Side-chain substitutions in a minibinder against a Pseudonocardiaceae cystatin

The target was a protein from Pseudonocardiaceae annotated as a proteinase inhibitor I25 cystatin, or possibly one domain of it.

Target sequence: MPSRMEHRARFAAPADSVYAAVMDPAFLTDRLEALGGNNASVVDRTESAQATTFRVRQGLAAEHLPSAVRTLLKGDLVVDRTETWRADKTGTVKAAVQGVPGEINGTMRLSDVDGGSEWVTSLEVRVSIPLVGGKIEKSIGEQVTKLLASEAVFTEKWLAHRG

Starting binder, a helical design of 85 residues: NPNEWSPAALARLRRMIAQLGGASTLIFLALGTLIEEGKEMSRAERRRAARRTFRFLFRRFRREPPEFLRRLRAVRRFVFAEIDR

This is the structural model for those sequences.
């Protein structure tokens, strides 16, 4: 059974400003420099009339994986991540941990709220390893939640520096 | 904990898995979890769990070159030797 999670981040800036940041190529470059680890790169960016898609390779910290796993693991996990954003400030994400069967799927929405904006991410995390998949899946979900929180902190700082 | 692997044994296991190259992430995750959960198991339980884990790994990697499979078998021998200590 896949793990489901939701992450909400609030920003002082209005949703249009947060969305403009996401669409700015410098934002993704800076985010990967700050949070992406040794294997981070922007793999591709494509635009259509209705959507912009970013394909990203980045590290995912292993710190909450079980102790024996952390000791054996060669470093951070590597995640391939595809985010698609529409002009209405909704989006989708598909991600996978390299070498690990399963997938991460979800949606994103950025909207105005009192005092700023809110970015909501809803994810399903599935790790298809018999025997151990549920424990690893839960641990990966925890790391993804922490990454989303770190990205939110980064986003707030990035927006403040532009102002 | 008498079921906990020594740092030296873990380091050797890590080196053996690393020699498998780009397929190693899944193997690290599967064997790391086997070792972690084994802390709460009898030897017989650890052997059964290890058998199931390696059955999965060999089926998952069945199309890898013979050198990969030889190295994975060496990993299997090392893990069972550690369980049997």
């Amino acid at each position: 059974m896949p793990s489901r999670m939701e992450h909400r981040a609030r920003f002082a800036a209005p949703a249009d400003s947060v969305y403009a940041a996401v669409m700015d190529p410098a934002f993704l470059t800076d985010r990967l420099e700050a949070l992406g680890g040794n294997n981070a790169s922007v793999v591709d960016r494509t635009e259509s009339a209705q959507a912009t898609t970013f394909r990203v390779r980045q590290g995912l910290a292993a710190e909450h994986l079980p102790s024996a796993v952390r000791t054996l693991l060669k470093g951070d996990l590597v995640v391939d991540r595809t985010e698609t954003w529409r002009a209405d400030k909704t989006g989708t994400v598909k991600a996978a941990v390299q070498g690990v069967p399963g997938e991460i799927n979800g949606t994103m929405r950025l909207s105005d709220v009192d005092g700023g904006s809110e970015w909501v991410t809803s994810l399903e995390v599935r790790v298809s390893i018999p025997l151990v998949g549920g424990k690893i899946e839960k641990s990966i979900g925890e790391q993804v939640t922490k990454l989303l929180a770190s990205e939110a902190v980064f986003t707030e700082k990035w927006l403040a520096h532009r102002g | 904990n008498p079921n906990e692997w020594s740092p030296a044994a873990l380091a050797r296991l890590r080196r053996m898995i690393a020699q498998l190259g780009g397929a190693s992430t899944l193997i690290f995750l599967a064997l790391g979890t086997l070792i972690e959960e084994g802390k709460e198991m009898s030897r017989a339980e650890r052997r059964r769990a290890a058998r199931r884990t390696f059955r999965f790994l060999f089926r998952r990697f069945r199309r890898e070159p013979p050198e990969f499979l030889r190295r994975l078998r060496a990993v299997r021998r090392f893990v069972f030797a550690e369980i049997d200590r």

The site was largely hydrophobic and drew on three stretches of the target: Pro66 to Leu77, including a short helix; the Gln98 to Pro101 loop; and Ser128 to Ile136, where a loop entered a helix. All structures and changes in binding described here were computed, not measured. Each variant carried one substitution and was compared with the template, the best design up to that point.

The first variant had leucine in place of Arg14, a first-helix residue that lay against the target's Leu72 and Lys74 and hydrogen-bonded to the Leu72 backbone. With leucine there, the binder was predicted to fall far short of the template. The complex could not be modelled reliably, so the cause was uncertain, although leucine lacks arginine's reach and hydrogen-bonding group.

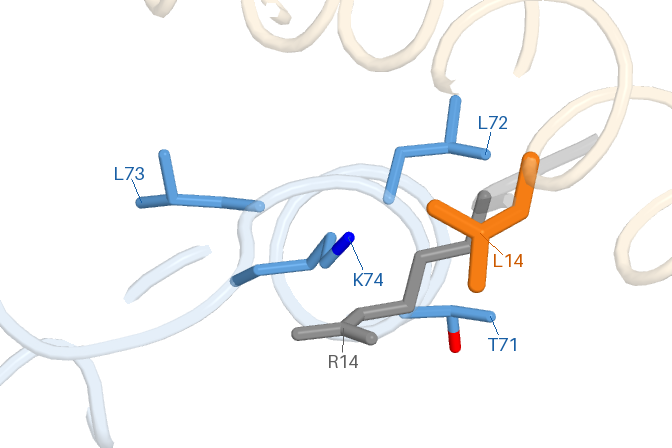
Leucine (orange) in place of Arg14 (gray), with target residues Thr71, Leu72, Leu73 and Lys74 in blue. These views use one predicted model apiece and draw its polar contacts as dashes; the discussion ignores those that don't recur across predictions.

Isoleucine was then tried in place of the same Arg14. Predicted binding deteriorated sharply. Isoleucine touched the target's Thr71 and Leu72 but made no backbone hydrogen bond, and binder Leu29 lost target Ile136. Both results suggested that this position needed a long, polar side chain.

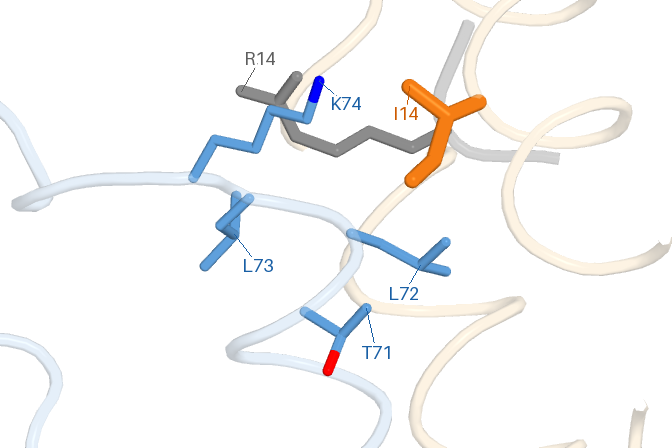
Isoleucine in place of Arg14, beside target residues Thr71 to Lys74.

Glycine went in place of Leu29, which reached from the second helix to the target's Val100 and Ile136. Following this substitution, modelled binding was greatly reduced. Glycine only grazed target Leu73 and Gly99, and binder Leu26 lost target Ile129, while a new hydrogen bond joined binder Lys39 to target Ser67. Removing the side chain probably left a hydrophobic hollow unfilled.

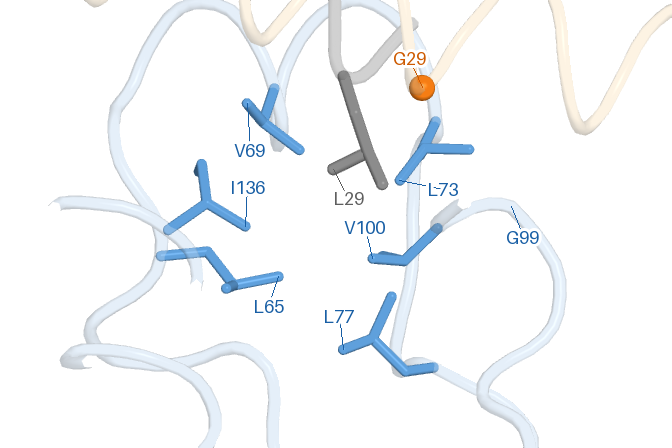
Glycine in place of Leu29, among target residues including Leu73, Gly99, Val100 and Ile136.

In the third helix, phenylalanine was put in place of Arg52, which rested on the target's Leu131. This variant was predicted to roughly match the template. The ring touched both Leu131 and Pro130, but that patch may have been too exposed to reward extra hydrophobic cover.

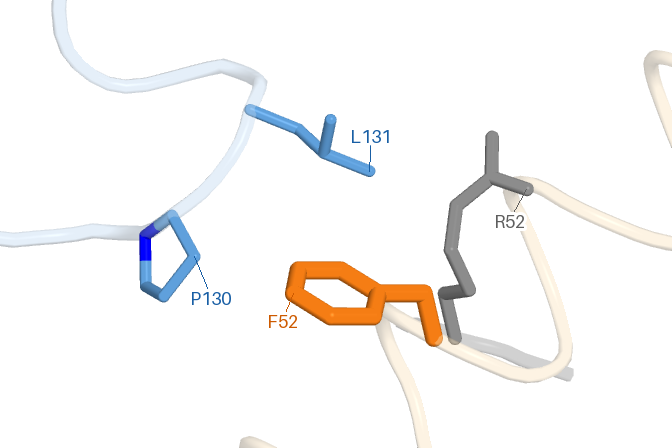
Phenylalanine in place of Arg52, near target Pro130 and Leu131.

Next came serine in place of Thr25, a second-helix residue that brushed the target's Leu77, Gln98 and Val100. Computed binding deteriorated. Serine kept no consistent contact, and binder Phe56 lost target Ile129, though the Lys39 bond to target Ser67 appeared again. Threonine's methyl group may have filled a small gap.

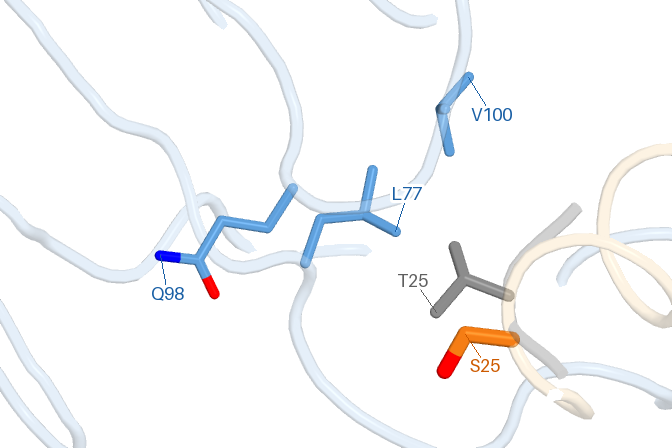
Serine in place of Thr25, with target Leu77, Gln98 and Val100.

Lysine was placed at Leu26, which lay against the target's Pro101 and Ile129. After this substitution, predicted binding was much weaker. Lysine gave up both partners for target Gly99, with which it formed a hydrogen bond between backbones. Binder Thr25 also met Gly99, and binder Glu36 and Lys39 bonded to target Ser67. These additions apparently could not offset a charged group arriving where a nonpolar one had fitted.

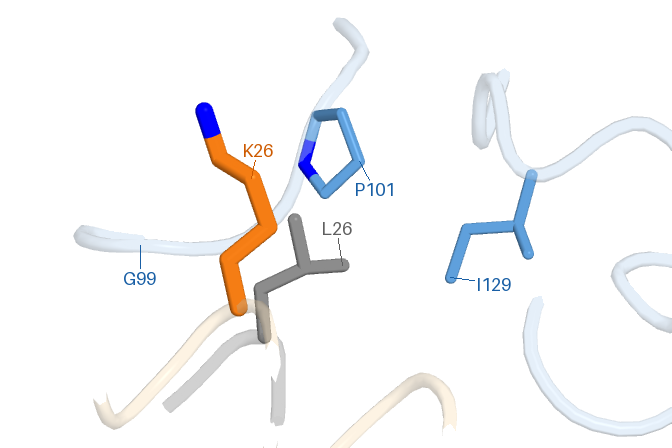
Lysine in place of Leu26, near target Gly99, Pro101 and Ile129.

Another variant had phenylalanine in place of Leu29, the partner of target Val100 and Ile136. With the ring there, the binder was expected to underperform the template. It kept Val100 and reached target Val69, Leu73 and Leu77, but left Ile136, and binder Leu26 and Phe56 both lost target Ile129. The extra bulk probably shifted the binder away from that loop.

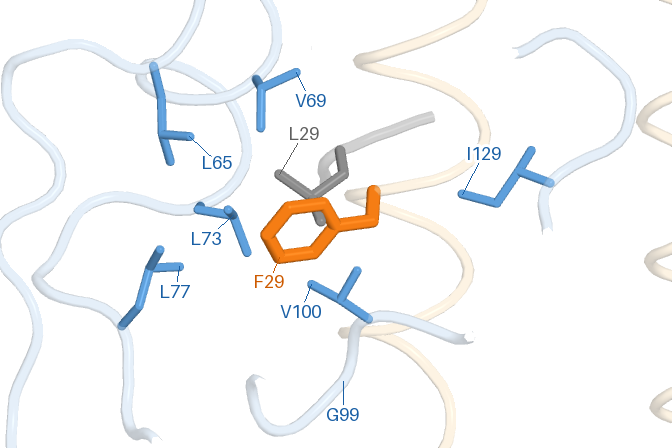
Phenylalanine in place of Leu29, among target residues including Val69, Leu73, Leu77 and Val100.

Tryptophan was tried in place of Phe28, a second-helix residue set against the target's Leu72 and Leu73. Predicted binding deteriorated severely. No dependable arrangement of the complex emerged, so crowding by the larger ring was only a plausible explanation.

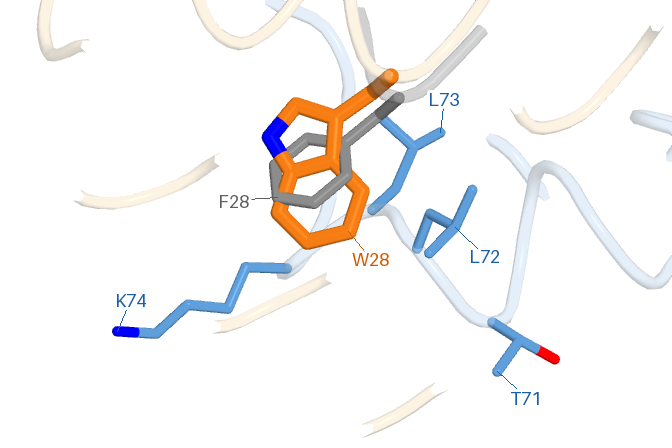
Tryptophan in place of Phe28, beside target residues Thr71 to Lys74.

Phenylalanine then went in place of Leu26, between target Pro101 and Ile129. Following the substitution, modelled binding was reduced. The ring kept both partners, so the contacts did not explain the loss. Together with the lysine variant, it suggested that nonpolar character mattered here and that leucine's shape fitted better than a ring.

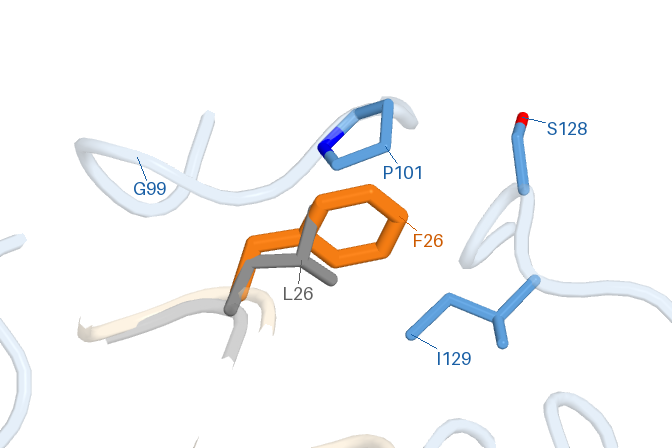
Phenylalanine in place of Leu26, with target Gly99, Pro101, Ser128 and Ile129.

Aspartate was put in place of Leu13, which met the target's Leu72 from the first helix. This binder was predicted to trail the template by a wide margin. Aspartate made no lasting contact, probably because a short, charged side chain favors water over a leucine surface.

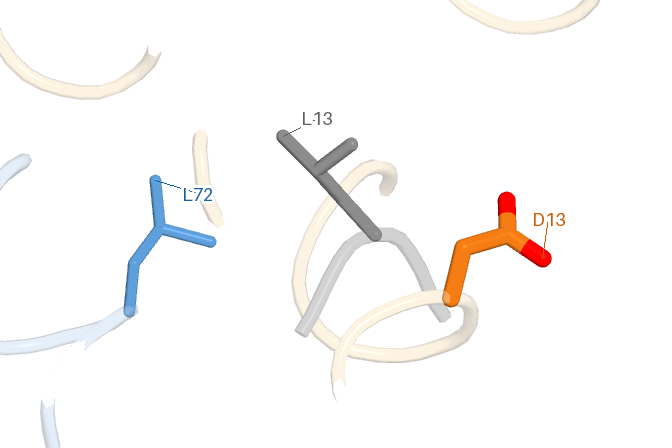
Aspartate in place of Leu13, near target Leu72.

Glycine was tried in place of Ala18, a first-helix residue with no regular target contact. Computed binding held about steady. Glycine also stayed clear of the target, and any added flexibility seemed to cost little.

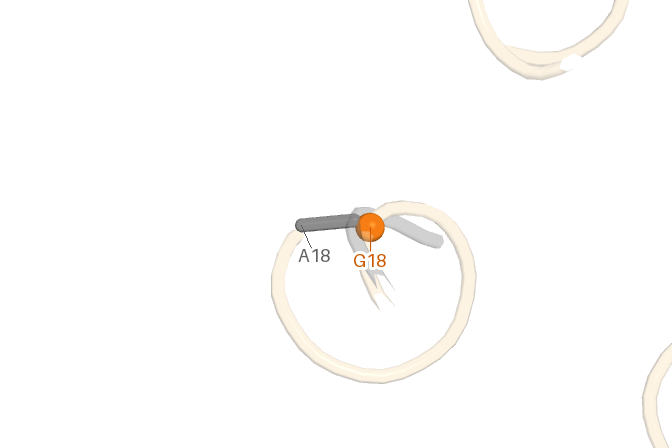
Glycine in place of Ala18, with no target residue close enough to be drawn.

Alanine went in place of Leu29, again the residue meeting target Val100 and Ile136. After this substitution, predicted binding was greatly reduced. Alanine just brushed target Val100 and Ile129, and binder Leu26 and Phe56 lost Ile129, although binder Thr25 gained target Gly99 and Lys39 bonded to Ser67. The hollow seemed sized for leucine, with too little bulk costing more than too much.

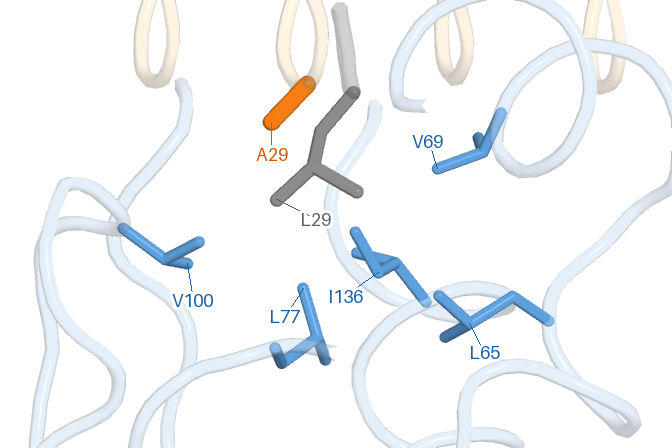
Alanine in place of Leu29, among target residues including Val69, Leu77, Val100 and Ile136.

Alanine was also put in place of Leu31, a second-helix residue that only skimmed the target's Leu72. The variant was predicted to bind about as well as the template. Alanine skimmed Leu72 too, suggesting that the longer side chain had added little.

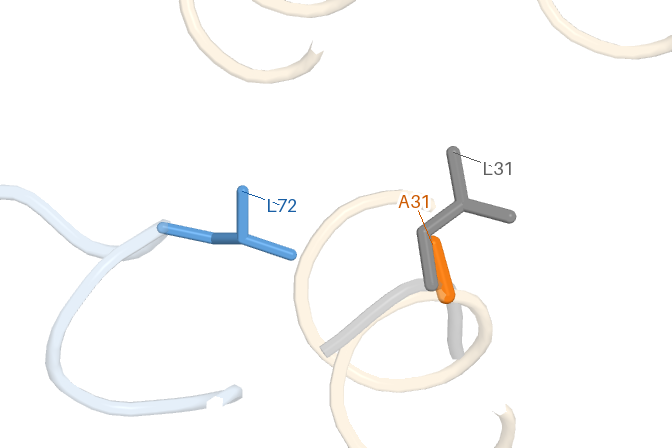
Alanine in place of Leu31, near target Leu72.

The next substitution was alanine in place of Phe28, against target Leu72 and Leu73. Predicted binding improved, and this variant became the template. Alanine kept both partners and binder Ile17 now reached Leu72, although binder Arg14 lost its hydrogen bond to the Leu72 backbone. A smaller side chain probably let the target's helix settle closer, which would also fit the tryptophan result. That particular Arg14 bond was apparently dispensable.

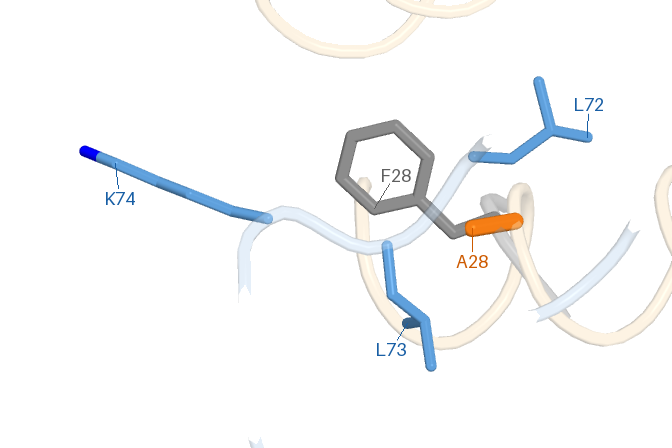
Alanine in place of Phe28, beside target Leu72, Leu73 and Lys74.

On the Ala28 template, phenylalanine went in place of Leu57, a third-helix residue with no consistent target contact. Following this substitution, modelled binding was enhanced, and Phe57 was carried forward with Ala28. The ring itself stayed off the target, but binder Arg60 came to rest on target Pro101. The effect was presumably indirect, perhaps through altered packing among the binder's helices.

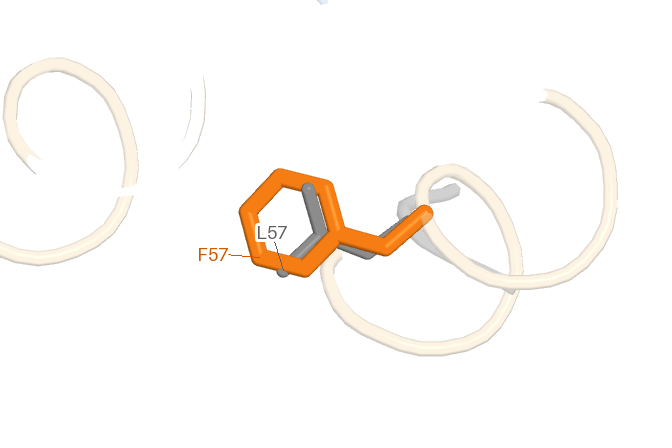
Phenylalanine in place of Leu57, with no target residue close enough to be drawn.

Alanine was then put in place of Arg52, the partner of target Leu131. With alanine there, the binder was expected to roughly equal the template. Only a glancing contact with Leu131 remained. As neither a ring nor a methyl group had made much difference, this position probably contributed little.

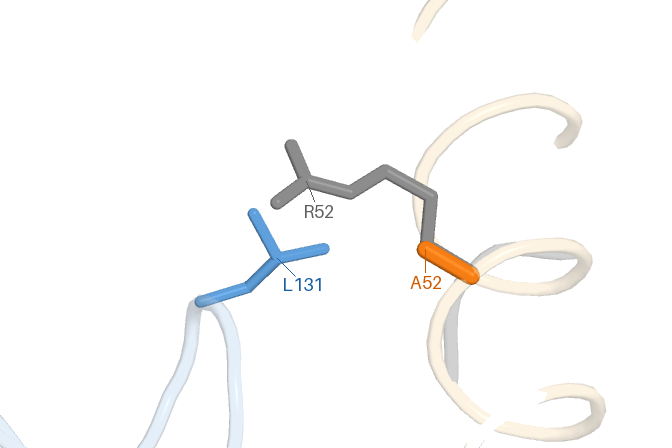
Alanine in place of Arg52, near target Leu131.

Phenylalanine was tried in place of Leu10, which touched the target's Thr71 from the first helix. Computed binding stayed about level. The ring spread across target Ala68, Thr71 and Leu72, while binder Glu36 lost its packing with Ala68 and its hydrogen bond to the Ser67 backbone. Gain and loss may have cancelled.

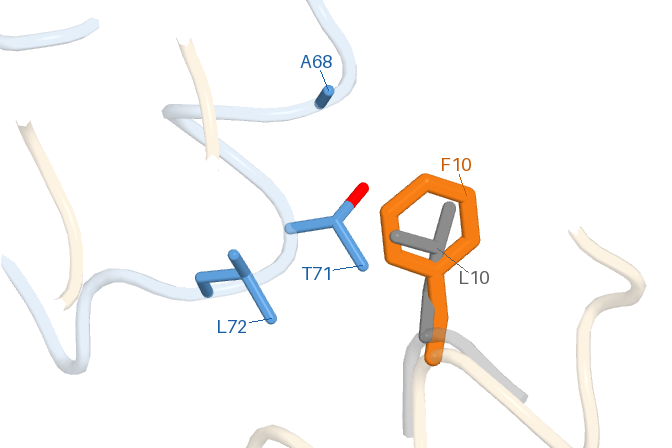
Phenylalanine in place of Leu10, with target Ala68, Thr71 and Leu72.

Phenylalanine also went in place of Leu31, at the fringe of target Leu72. After this substitution, predicted binding was essentially unaltered. The ring still only brushed Leu72, and binder Leu34 gained a contact with target Val132. As with alanine, side-chain size seemed to matter little here.

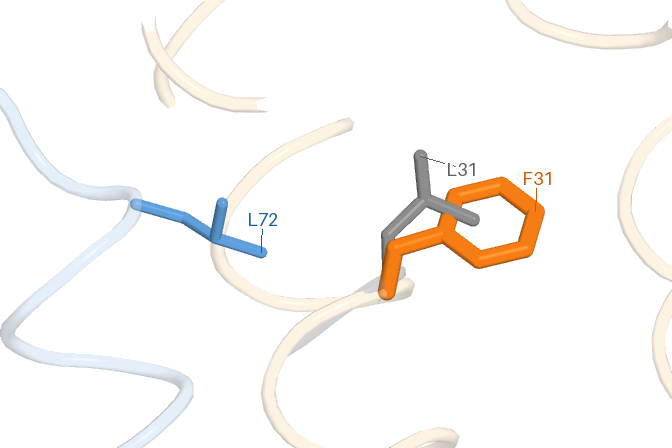
Phenylalanine in place of Leu31, near target Leu72.

The best design overall had alanine in place of Phe28 and phenylalanine in place of Leu57. It was predicted to bind far better than the starting binder, with a confidently modelled interface.

Final sequence: NPNEWSPAALARLRRMIAQLGGASTLIALALGTLIEEGKEMSRAERRRAARRTFRFFFRRFRREPPEFLRRLRAVRRFVFAEIDR

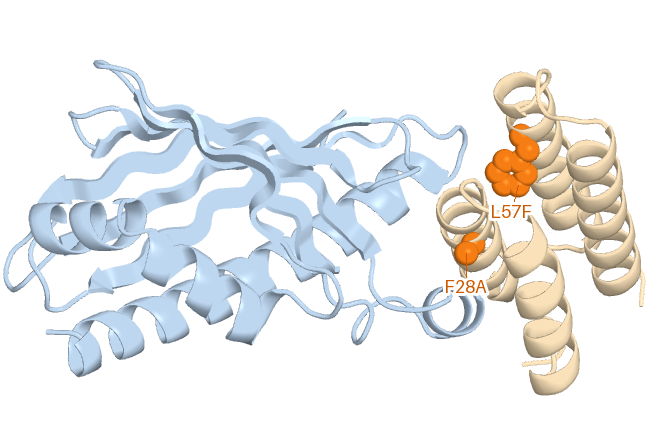
The final complex, with the target in pale blue, the binder in pale orange and the substituted Ala28 and Phe57 side chains as orange spheres.

The predictions favored a close, mainly hydrophobic fit to this target. Around the target's Leu72 and Leu73, the binder did best with leucine at 13, a small alanine at 28 that let Ile17 join in, and arginine at 14, which in the final model hydrogen-bonded to the target's Thr71 backbone. Leucine was preferred at 29, against target Val100 and Ile136, and at 26, against Pro101 and Ile129, with threonine beside it at 25. Phenylalanine at 57 seemed to help from behind the interface. Binder Glu36, bonded to the target's Ser67 and Ala68 backbone, Glu37, salt-bridged to Lys135, and Phe56, on Ile129 and Pro130, also took part but were never varied. Binder positions 10, 18, 31 and 52 tolerated the substitutions tried. The predictions argued against aspartate at 13, lysine at 26, branched hydrophobic residues at 14, smaller side chains at 25 or 29, and aromatic rings at 26, 28 or 29.